# Minibinder design against a YolD-like protein

The target is a YolD-like family protein from the Bacillus cereus group.

Target sequence: MIQEQNKIKKPLLDQQQLEEIGRILNQSLCREEIHISYYRQGYIHHEMVTVIKIDQYTREVITTDAFRNRSIFTIGEIVDCCLEK

Starting minibinder: SVAAVRRKKDAQFREVAKVLEIDKELAVRLLNETFHSARAELVSIYNRTKSKREKREARRLGKRYVMRWYRLLKEAEQ

Folding the sequences together gives this model.
Amino acid sequence: MIQEQNKIKKPLLDQQQLEEIGRILNQSLCREEIHISYYRQGYIHHEMVTVIKIDQYTREVITTDAFRNRSIFTIGEIVDCCLEK
Amino acid sequence: SVAAVRRKKDAQFREVAKVLEIDKELAVRLLNETFHSARAELVSIYNRTKSKREKREARRLGKRYVMRWYRLLKEAEQ
């Protein structure tokens, strides 16, 4: 039985936050894994991914993970990125 | 097995949470060691198994540990 959980509104990011996310995505392109937080269907989700392509026209980020799963995020879904130390 | 990894790593993550109350720097080191070890074991299982069910279990547990790692890391920064 799935218990109802409180959904949240999509976090609003200021321009500095958006620029930092873009910097990390580009810095990590085809390199080290990053932690990514994204908003989807009322919740914040978390994954460790390697960015393999950033499509500026479609505004999509194409990734793969350690389990060889490909995931596509829109830039608008991403609420935080950080490099794992 | 995935179940064996879960039993071992769940206990290790609980210990990290306890250490966090005492020594944040040590807790973060243990957290990262536990997380990387857990992912390495689950990826190894994922790559070796022929079971589609076991592959799904390894992936799901891996995602659970990413979330747990993140939550403990943010708690340590408080």
């Amino acid at each position: 039985m799935i218990q109802e959980q409180n959904k949240i509104k999509k976090p609003l990011l200021d321009q500095q936050q958006l620029e930092e996310i873009g910097r990390i995505l580009n810095q990590s392109l085809c390199r080290e894994e990053i932690h990514i937080s994204y908003y989807r269907q009322g919740y914040i989700h978390h994954e460790m991914v390697t960015v393999i392509k950033i499509d500026q026209y479609t505004r999509e980020v194409i990734t793969t993970d350690a389990f060889r799963n490909r995931s596509i995020f829109t830039i608008g879904e991403i609420v935080d990125c950080c490099l794992e130390k | 097995s995935v179940a064996a990894v879960r039993r071992k790593k769940d206990a290790q993550f609980r210990e990290v949470a306890k250490v966090l109350e005492i020594d944040k720097e040590l807790a973060v080191r243990l957290l990262n060691e536990t997380f990387h070890s857990a992912r390495a074991e689950l990826v190894s299982i994922y790559n070796r198994t022929k079971s589609k069910r076991e592959k799904r279990e390894a992936r799901r547990l891996g995602k659970r540990y990413v979330m747990r790692w993140y939550r403990l890391l943010k708690e340590a920064e408080q």

All structures here are computed, and the effects on binding are estimates drawn from them that no experiment has tested.

## The target's F67 loop and nearby strand

Round 1 makes the substitution Y46I in binder helix 2, where Y46 rests against target F67 and hydrogen bonds to its backbone. Predicted affinity decreases sharply, and the variant has no reliable placement on the target. Isoleucine is shorter and has neither ring nor hydroxyl, so it probably cannot meet F67 as tyrosine does.

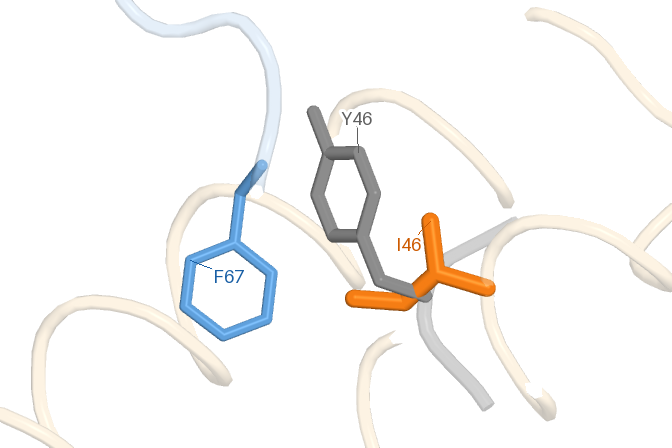
Y46I beside target F67, with the old side chain in gray, the new one in orange and the target in blue. Dashes in these pictures mark polar contacts in a single prediction; the discussion ignores those that don't recur across predictions.

Round 2 tries V43A, one turn away, at a valine that touches target A66 and F67. Predicted binding is reduced. The model leaves the bound arrangement uncertain, but alanine's methyl group is likely too small to cover this nonpolar stretch of loop.

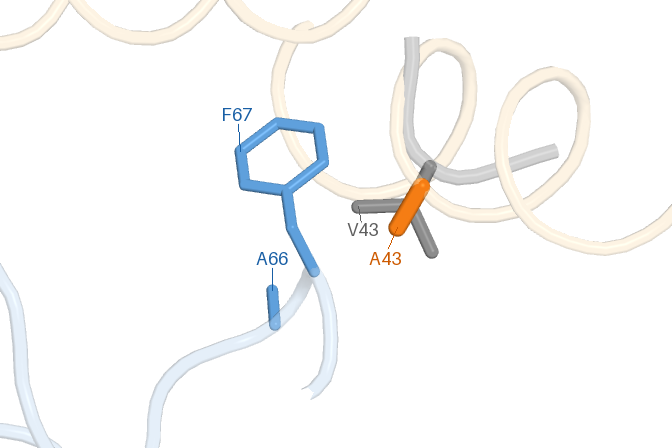
V43A with target A66 and F67.

In round 3, L42M+R59W replaces a leucine in helix 2 and an arginine in helix 3, both of which lie against target F67. The modelled interface deteriorates severely, leaving no trustworthy contacts to inspect. A bulky tryptophan may crowd the loop, or a flexible methionine may support it less well, and the two effects cannot be separated.

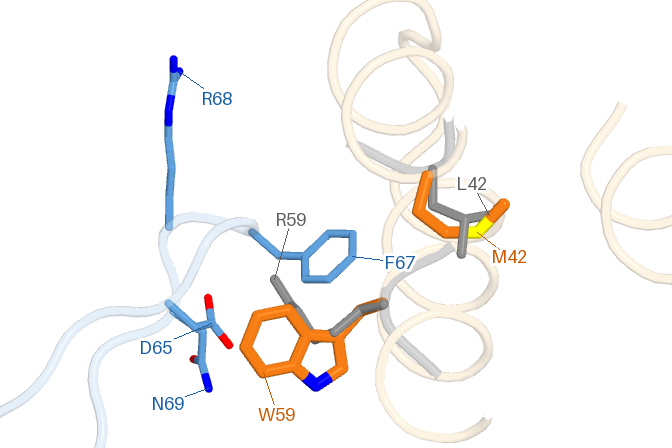
L42M+R59W superimposed on the reference pose, with target D65, F67, R68 and N69.

Round 4 tests F35K+V66F. Binder F35 contacts target M48, while binder V66 sits on the target strand at H46, E47 and M48. There is a large decrease in predicted affinity, and no dependable complex emerges. Either a charge beside the methionine or a large ring in a valine's space could be responsible.

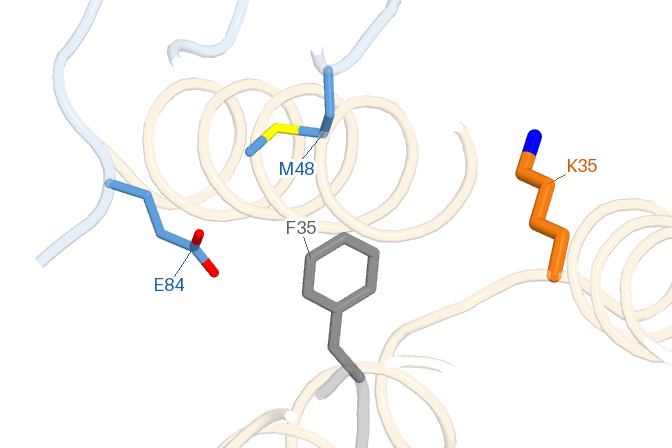
F35K superimposed on the reference pose, with target M48 and E84.

Round 5 introduces A58F in helix 3, where the alanine only grazes target F67. The modelled interface deteriorates, and the binder's position becomes uncertain. Aromatic rings often pair well, but other binder side chains already surround F67 and may leave no room for this one.

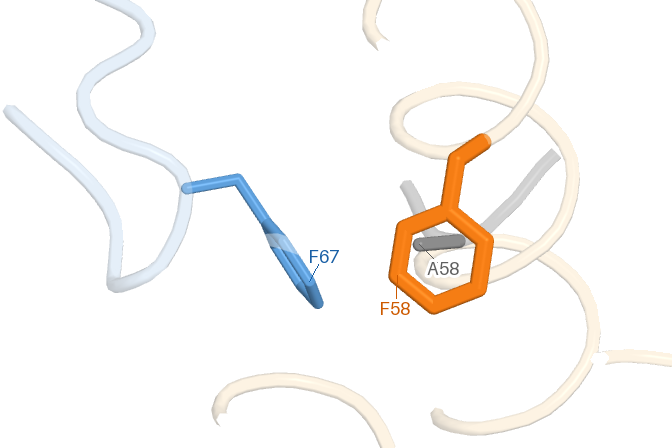
A58F superimposed on the reference pose, with target F67.

## Helix 3 against target H35 and the C-terminal tail

Round 6 makes W69N, replacing a tryptophan that lies across target H35, M48 and E84. Predicted binding is essentially unchanged, and the substitution is not kept. The asparagine forms no lasting contact with the target, which suggests that the tryptophan contributes less than its broad footprint implies.

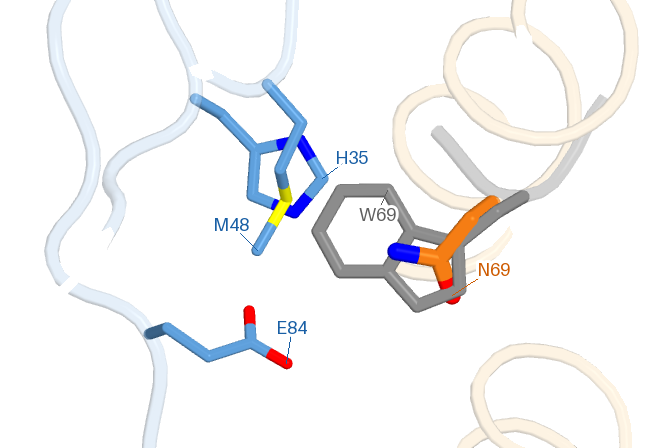
W69N with target H35, M48 and E84.

Round 7 combines L42F+Y70L. Binder L42 touches target F67, and binder Y70 leans on target H35 and H46. Predicted binding is greatly reduced, with no well-defined docking. Leucine may be a poor replacement for a flat ring against the histidines, or phenylalanine may overfill the space near F67. The starting design is still the reference.

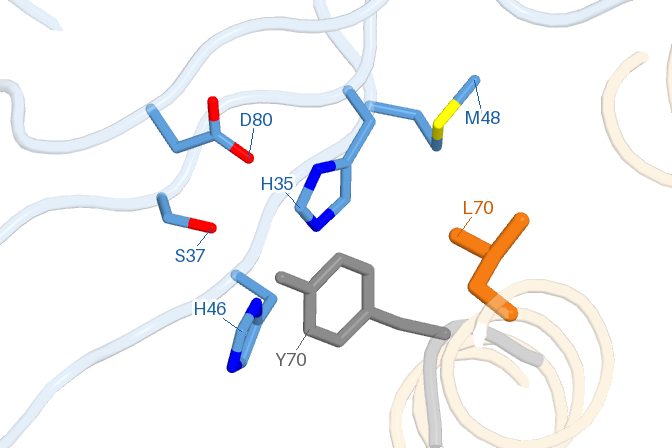
Y70L superimposed on the reference pose, with target H35, S37, H46, M48 and D80.

Round 8 tries L73R, farther along helix 3, at a leucine with no consistent target contact. Predicted affinity increases greatly, and this variant becomes the reference. R73 brushes target L83, E84 and K85. Elsewhere, binder R39 trades its contact with target M48 for one with A66, and binder Y46 loses its hydrogen bond to the target backbone. A long, positive side chain plausibly suits a tail that offers a glutamate and backbone carbonyls, although such light contacts do not fully explain so large a gain.

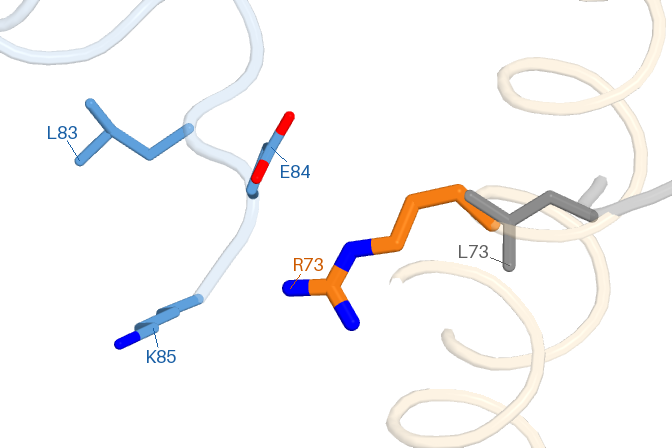
L73R with target L83, E84 and K85.

## Helix 2 and the target's glutamates

Round 9 applies V28A+H36G to the L73R reference. Binder V28 has no stable partner on the target, whereas H36 lies against target E84 and hydrogen bonds to it. The modelled interface deteriorates drastically, and the binder cannot be placed with confidence. Glycine removes the side chain that meets E84 and tends to loosen helices, making it the likelier cause, but neither substitution is tested alone.

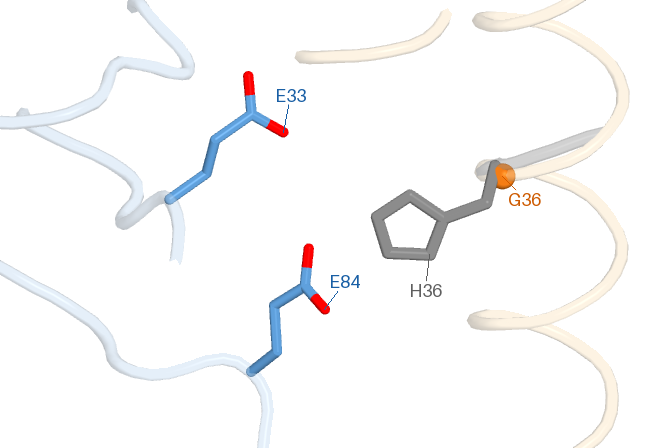
H36G superimposed on the reference pose, with target E33 and E84.

Round 10 makes R39K, at an arginine that forms a salt bridge with target E33 and touches target A66. Predicted affinity holds steady, and the reference stays. Lysine preserves both interactions and also rests against E33, so the two positive residues appear interchangeable here.

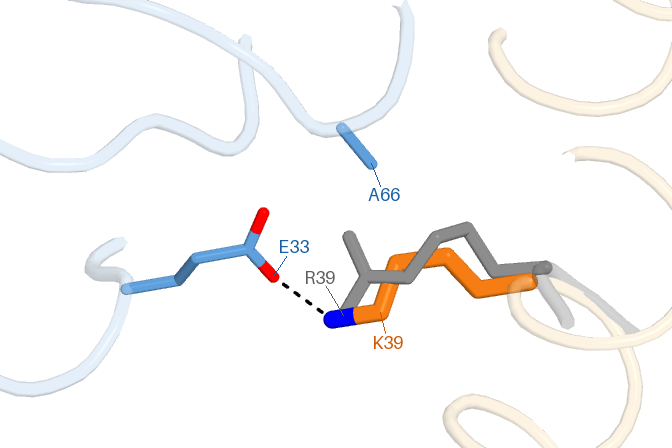
R39K with target E33 and A66.

In round 11, V28I enlarges a valine that makes no regular contact with the target. The modelled interface is about as good as before, and the substitution is dropped. I28 also finds no partner, which probably explains the neutral result, although binder R39 regains its contact with target M48.

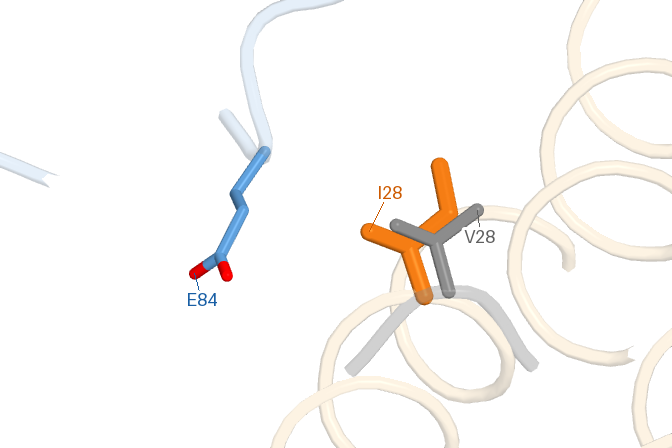
V28I with target E84.

## The surfaces around target D80 and E33

Round 12 tests Y70F. In the current reference, binder Y70 contacts target H35, H46 and C82 and hydrogen bonds to target D80. Predicted binding is reduced. F70 stays against the histidines but loses C82 and the bond to D80. Since the two residues differ only by a hydroxyl, that group appears to make a useful contribution.

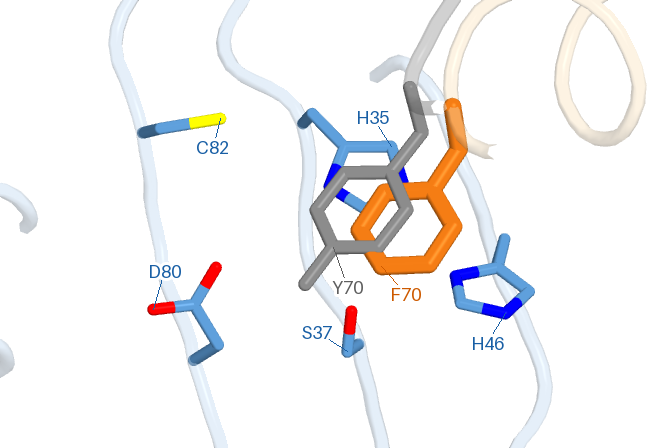
Y70F with target H35, S37, H46, D80 and C82.

Round 13 replaces the same tyrosine, with the same partners, through Y70W. Predicted affinity decreases. W70 also keeps the histidines while losing D80 and C82, and binder R39 picks up target M48. Tryptophan can donate a hydrogen bond, but its ring nitrogen is presumably in the wrong place for D80, and its extra surface does not compensate.

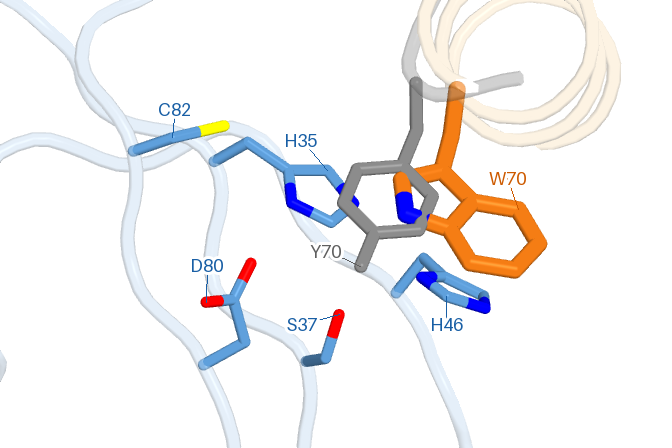
Y70W with target H35, S37, H46, D80 and C82.

Round 14 makes R39Q, removing the charge from the residue that pairs with target E33 and touches target A66. The modelled interface improves, and L73R+R39Q becomes the reference. Q39 keeps the A66 contact without the salt bridge, while binder R73 gains a hydrogen bond to the backbone of target K85. With lysine making no difference and glutamine favored, the salt bridge seems dispensable. The gain may come from a small shift that seats R73 better.

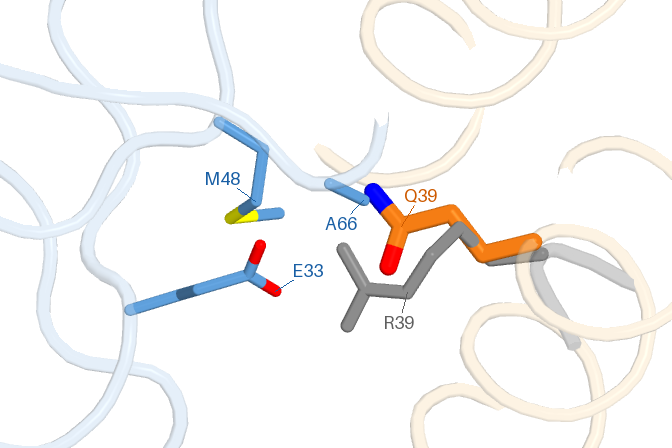
R39Q with target E33, M48 and A66.

Round 15 pairs V43I+Y70R. Binder V43 meets target A66 and F67, and Y70 meets target H35 and H46 while bonding to D80. Predicted affinity decreases steeply, and the model settles on no credible complex. Arginine could in principle pair with D80, but the earlier losses at position 70 suggest that tyrosine's shape matters. The added bulk of I43 may also contribute.

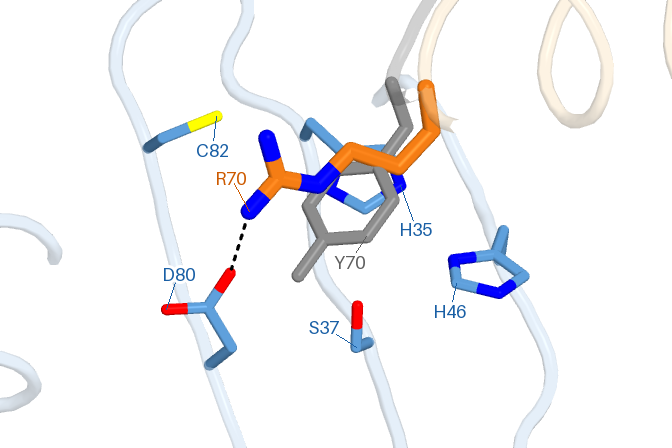
Y70R superimposed on the reference pose, with target H35, S37, H46, D80 and C82.

Round 16 reverses a charge with E77K, near the end of helix 3, where the glutamate only skims target C82. Predicted binding is about the same, so E77 stays. Lysine touches C82 just as lightly, and the position is probably too peripheral for its charge to matter.

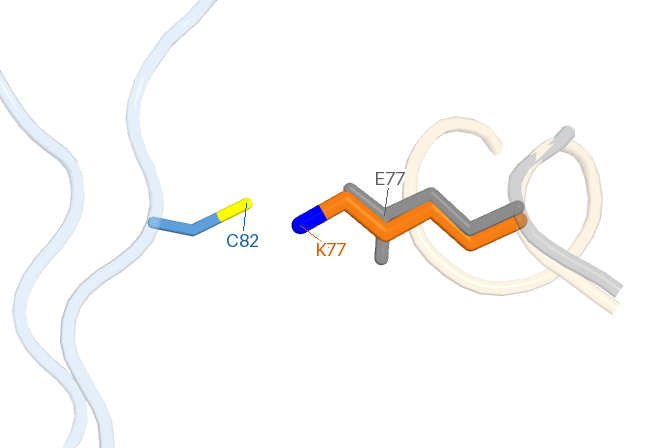
E77K with target C82.

## Helix 3 along the target's M48 strand

Round 17 introduces G62L+V66T. Binder G62 has no persistent target contact, and V66 lies on target H46, E47 and M48. Predicted binding is improved, and both substitutions join the reference. L62 reaches target F67, T66 retains the valine's partners, and binder Y70 now also presses against target D80. Leucine may fill a gap beside F67 and steady the helix, while threonine offers a valine-like shape with a hydroxyl suited to a partly polar strand. Neither can be credited alone.

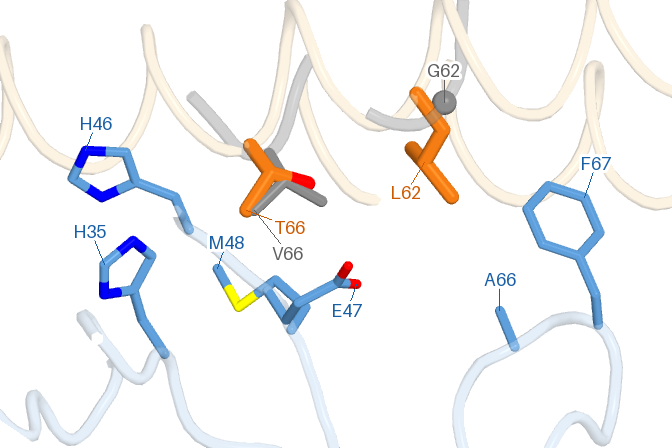
G62L+V66T with target H35, H46, E47, M48, A66 and F67.

Round 18 tries W69R, at a tryptophan that now covers target H35, M48, C82 and E84. Predicted affinity barely moves, and W69 is retained. R69 gives up the ring's packing for a salt bridge to target E84 and a hydrogen bond to its backbone, and binder R73 gains a bond to the backbone of target L83. These may offset the lost packing, though the earlier asparagine result suggests that the position is simply tolerant.

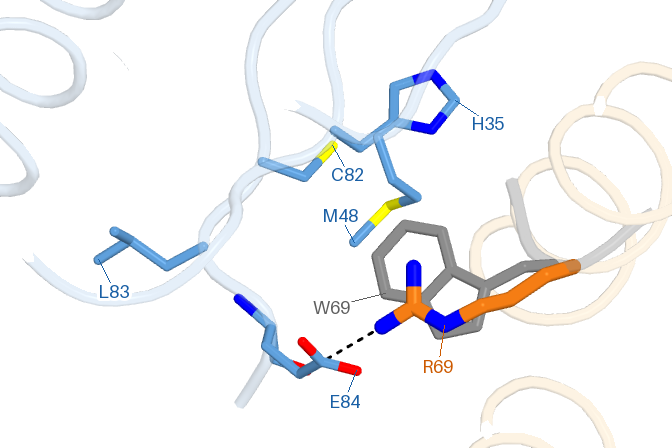
W69R with target H35, M48, C82, L83 and E84.

Round 19 tests E25R+W69R, replacing that same tryptophan along with a helix 2 glutamate that has no sustained contact with the target. The modelled interface neither improves nor deteriorates appreciably, and the reference stands. R69 again forms a salt bridge with target E84, while R25 finds no partner and probably lies too far out to help.

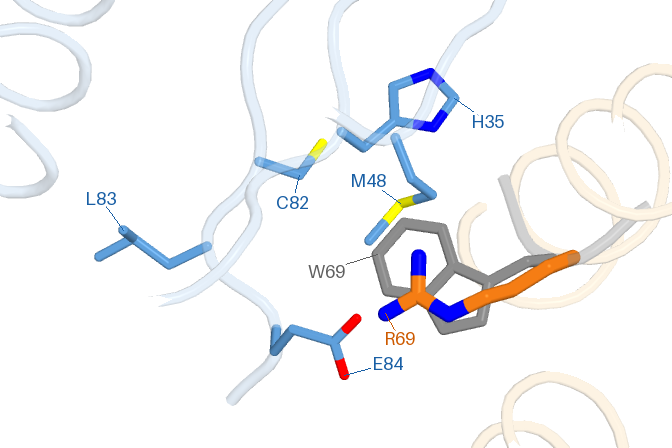
W69R from the E25R+W69R variant, with target H35, M48, C82, L83 and E84.

## The interface as a whole

The best design overall carries R39Q+G62L+V66T+L73R. Its predicted binding is greatly improved over the start, and its interface is modelled with confidence.

Final minibinder: SVAAVRRKKDAQFREVAKVLEIDKELAVRLLNETFHSAQAELVSIYNRTKSKREKREARRLLKRYTMRWYRLRKEAEQ

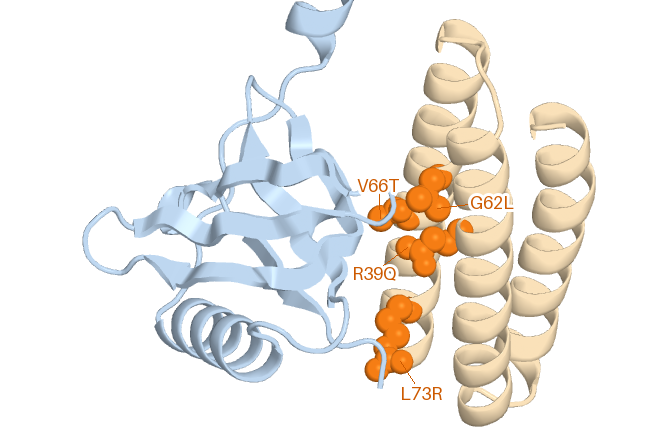
The whole final complex, with the target in pale blue, the binder in pale orange and the side chains that differ from the start as orange spheres.

The predictions favor a closely fitted, largely nonpolar cradle for target F67, formed in the final model by binder V43, Y46, R59 and L62. Valine is preferred to alanine at 43, and tyrosine to isoleucine at 46, probably for its ring, since its hydrogen bond disappears in an improved design. Leucine at 62 is favored together with threonine at 66, which lies along the target's H46 to M48 strand. Binder F35 and M67 also cover that strand.

At binder position 70, the predictions favor tyrosine, whose ring meets target H35 and H46 while its hydroxyl reaches D80. Binder K74 also forms a salt bridge with D80 in the final model. The target's tail is best served by arginine at 73, which hydrogen bonds to the backbone of E84 and K85, with binder H36 and N32 also bonding to E84. At 39, neutral glutamine is preferred to a positive residue, and in the final model it hydrogen bonds to target E33.

Binder positions 25, 69 and 77 tolerate the substitutions tried, as does 28 with isoleucine, and a new salt bridge is no guarantee of higher predicted affinity. The models argue against replacing binder Y70, shortening V43 or Y46, or adding a ring at 58. On the less direct evidence of paired substitutions, they also discourage large aromatics at 42, 59 and 66, lysine at 35 and glycine at 36.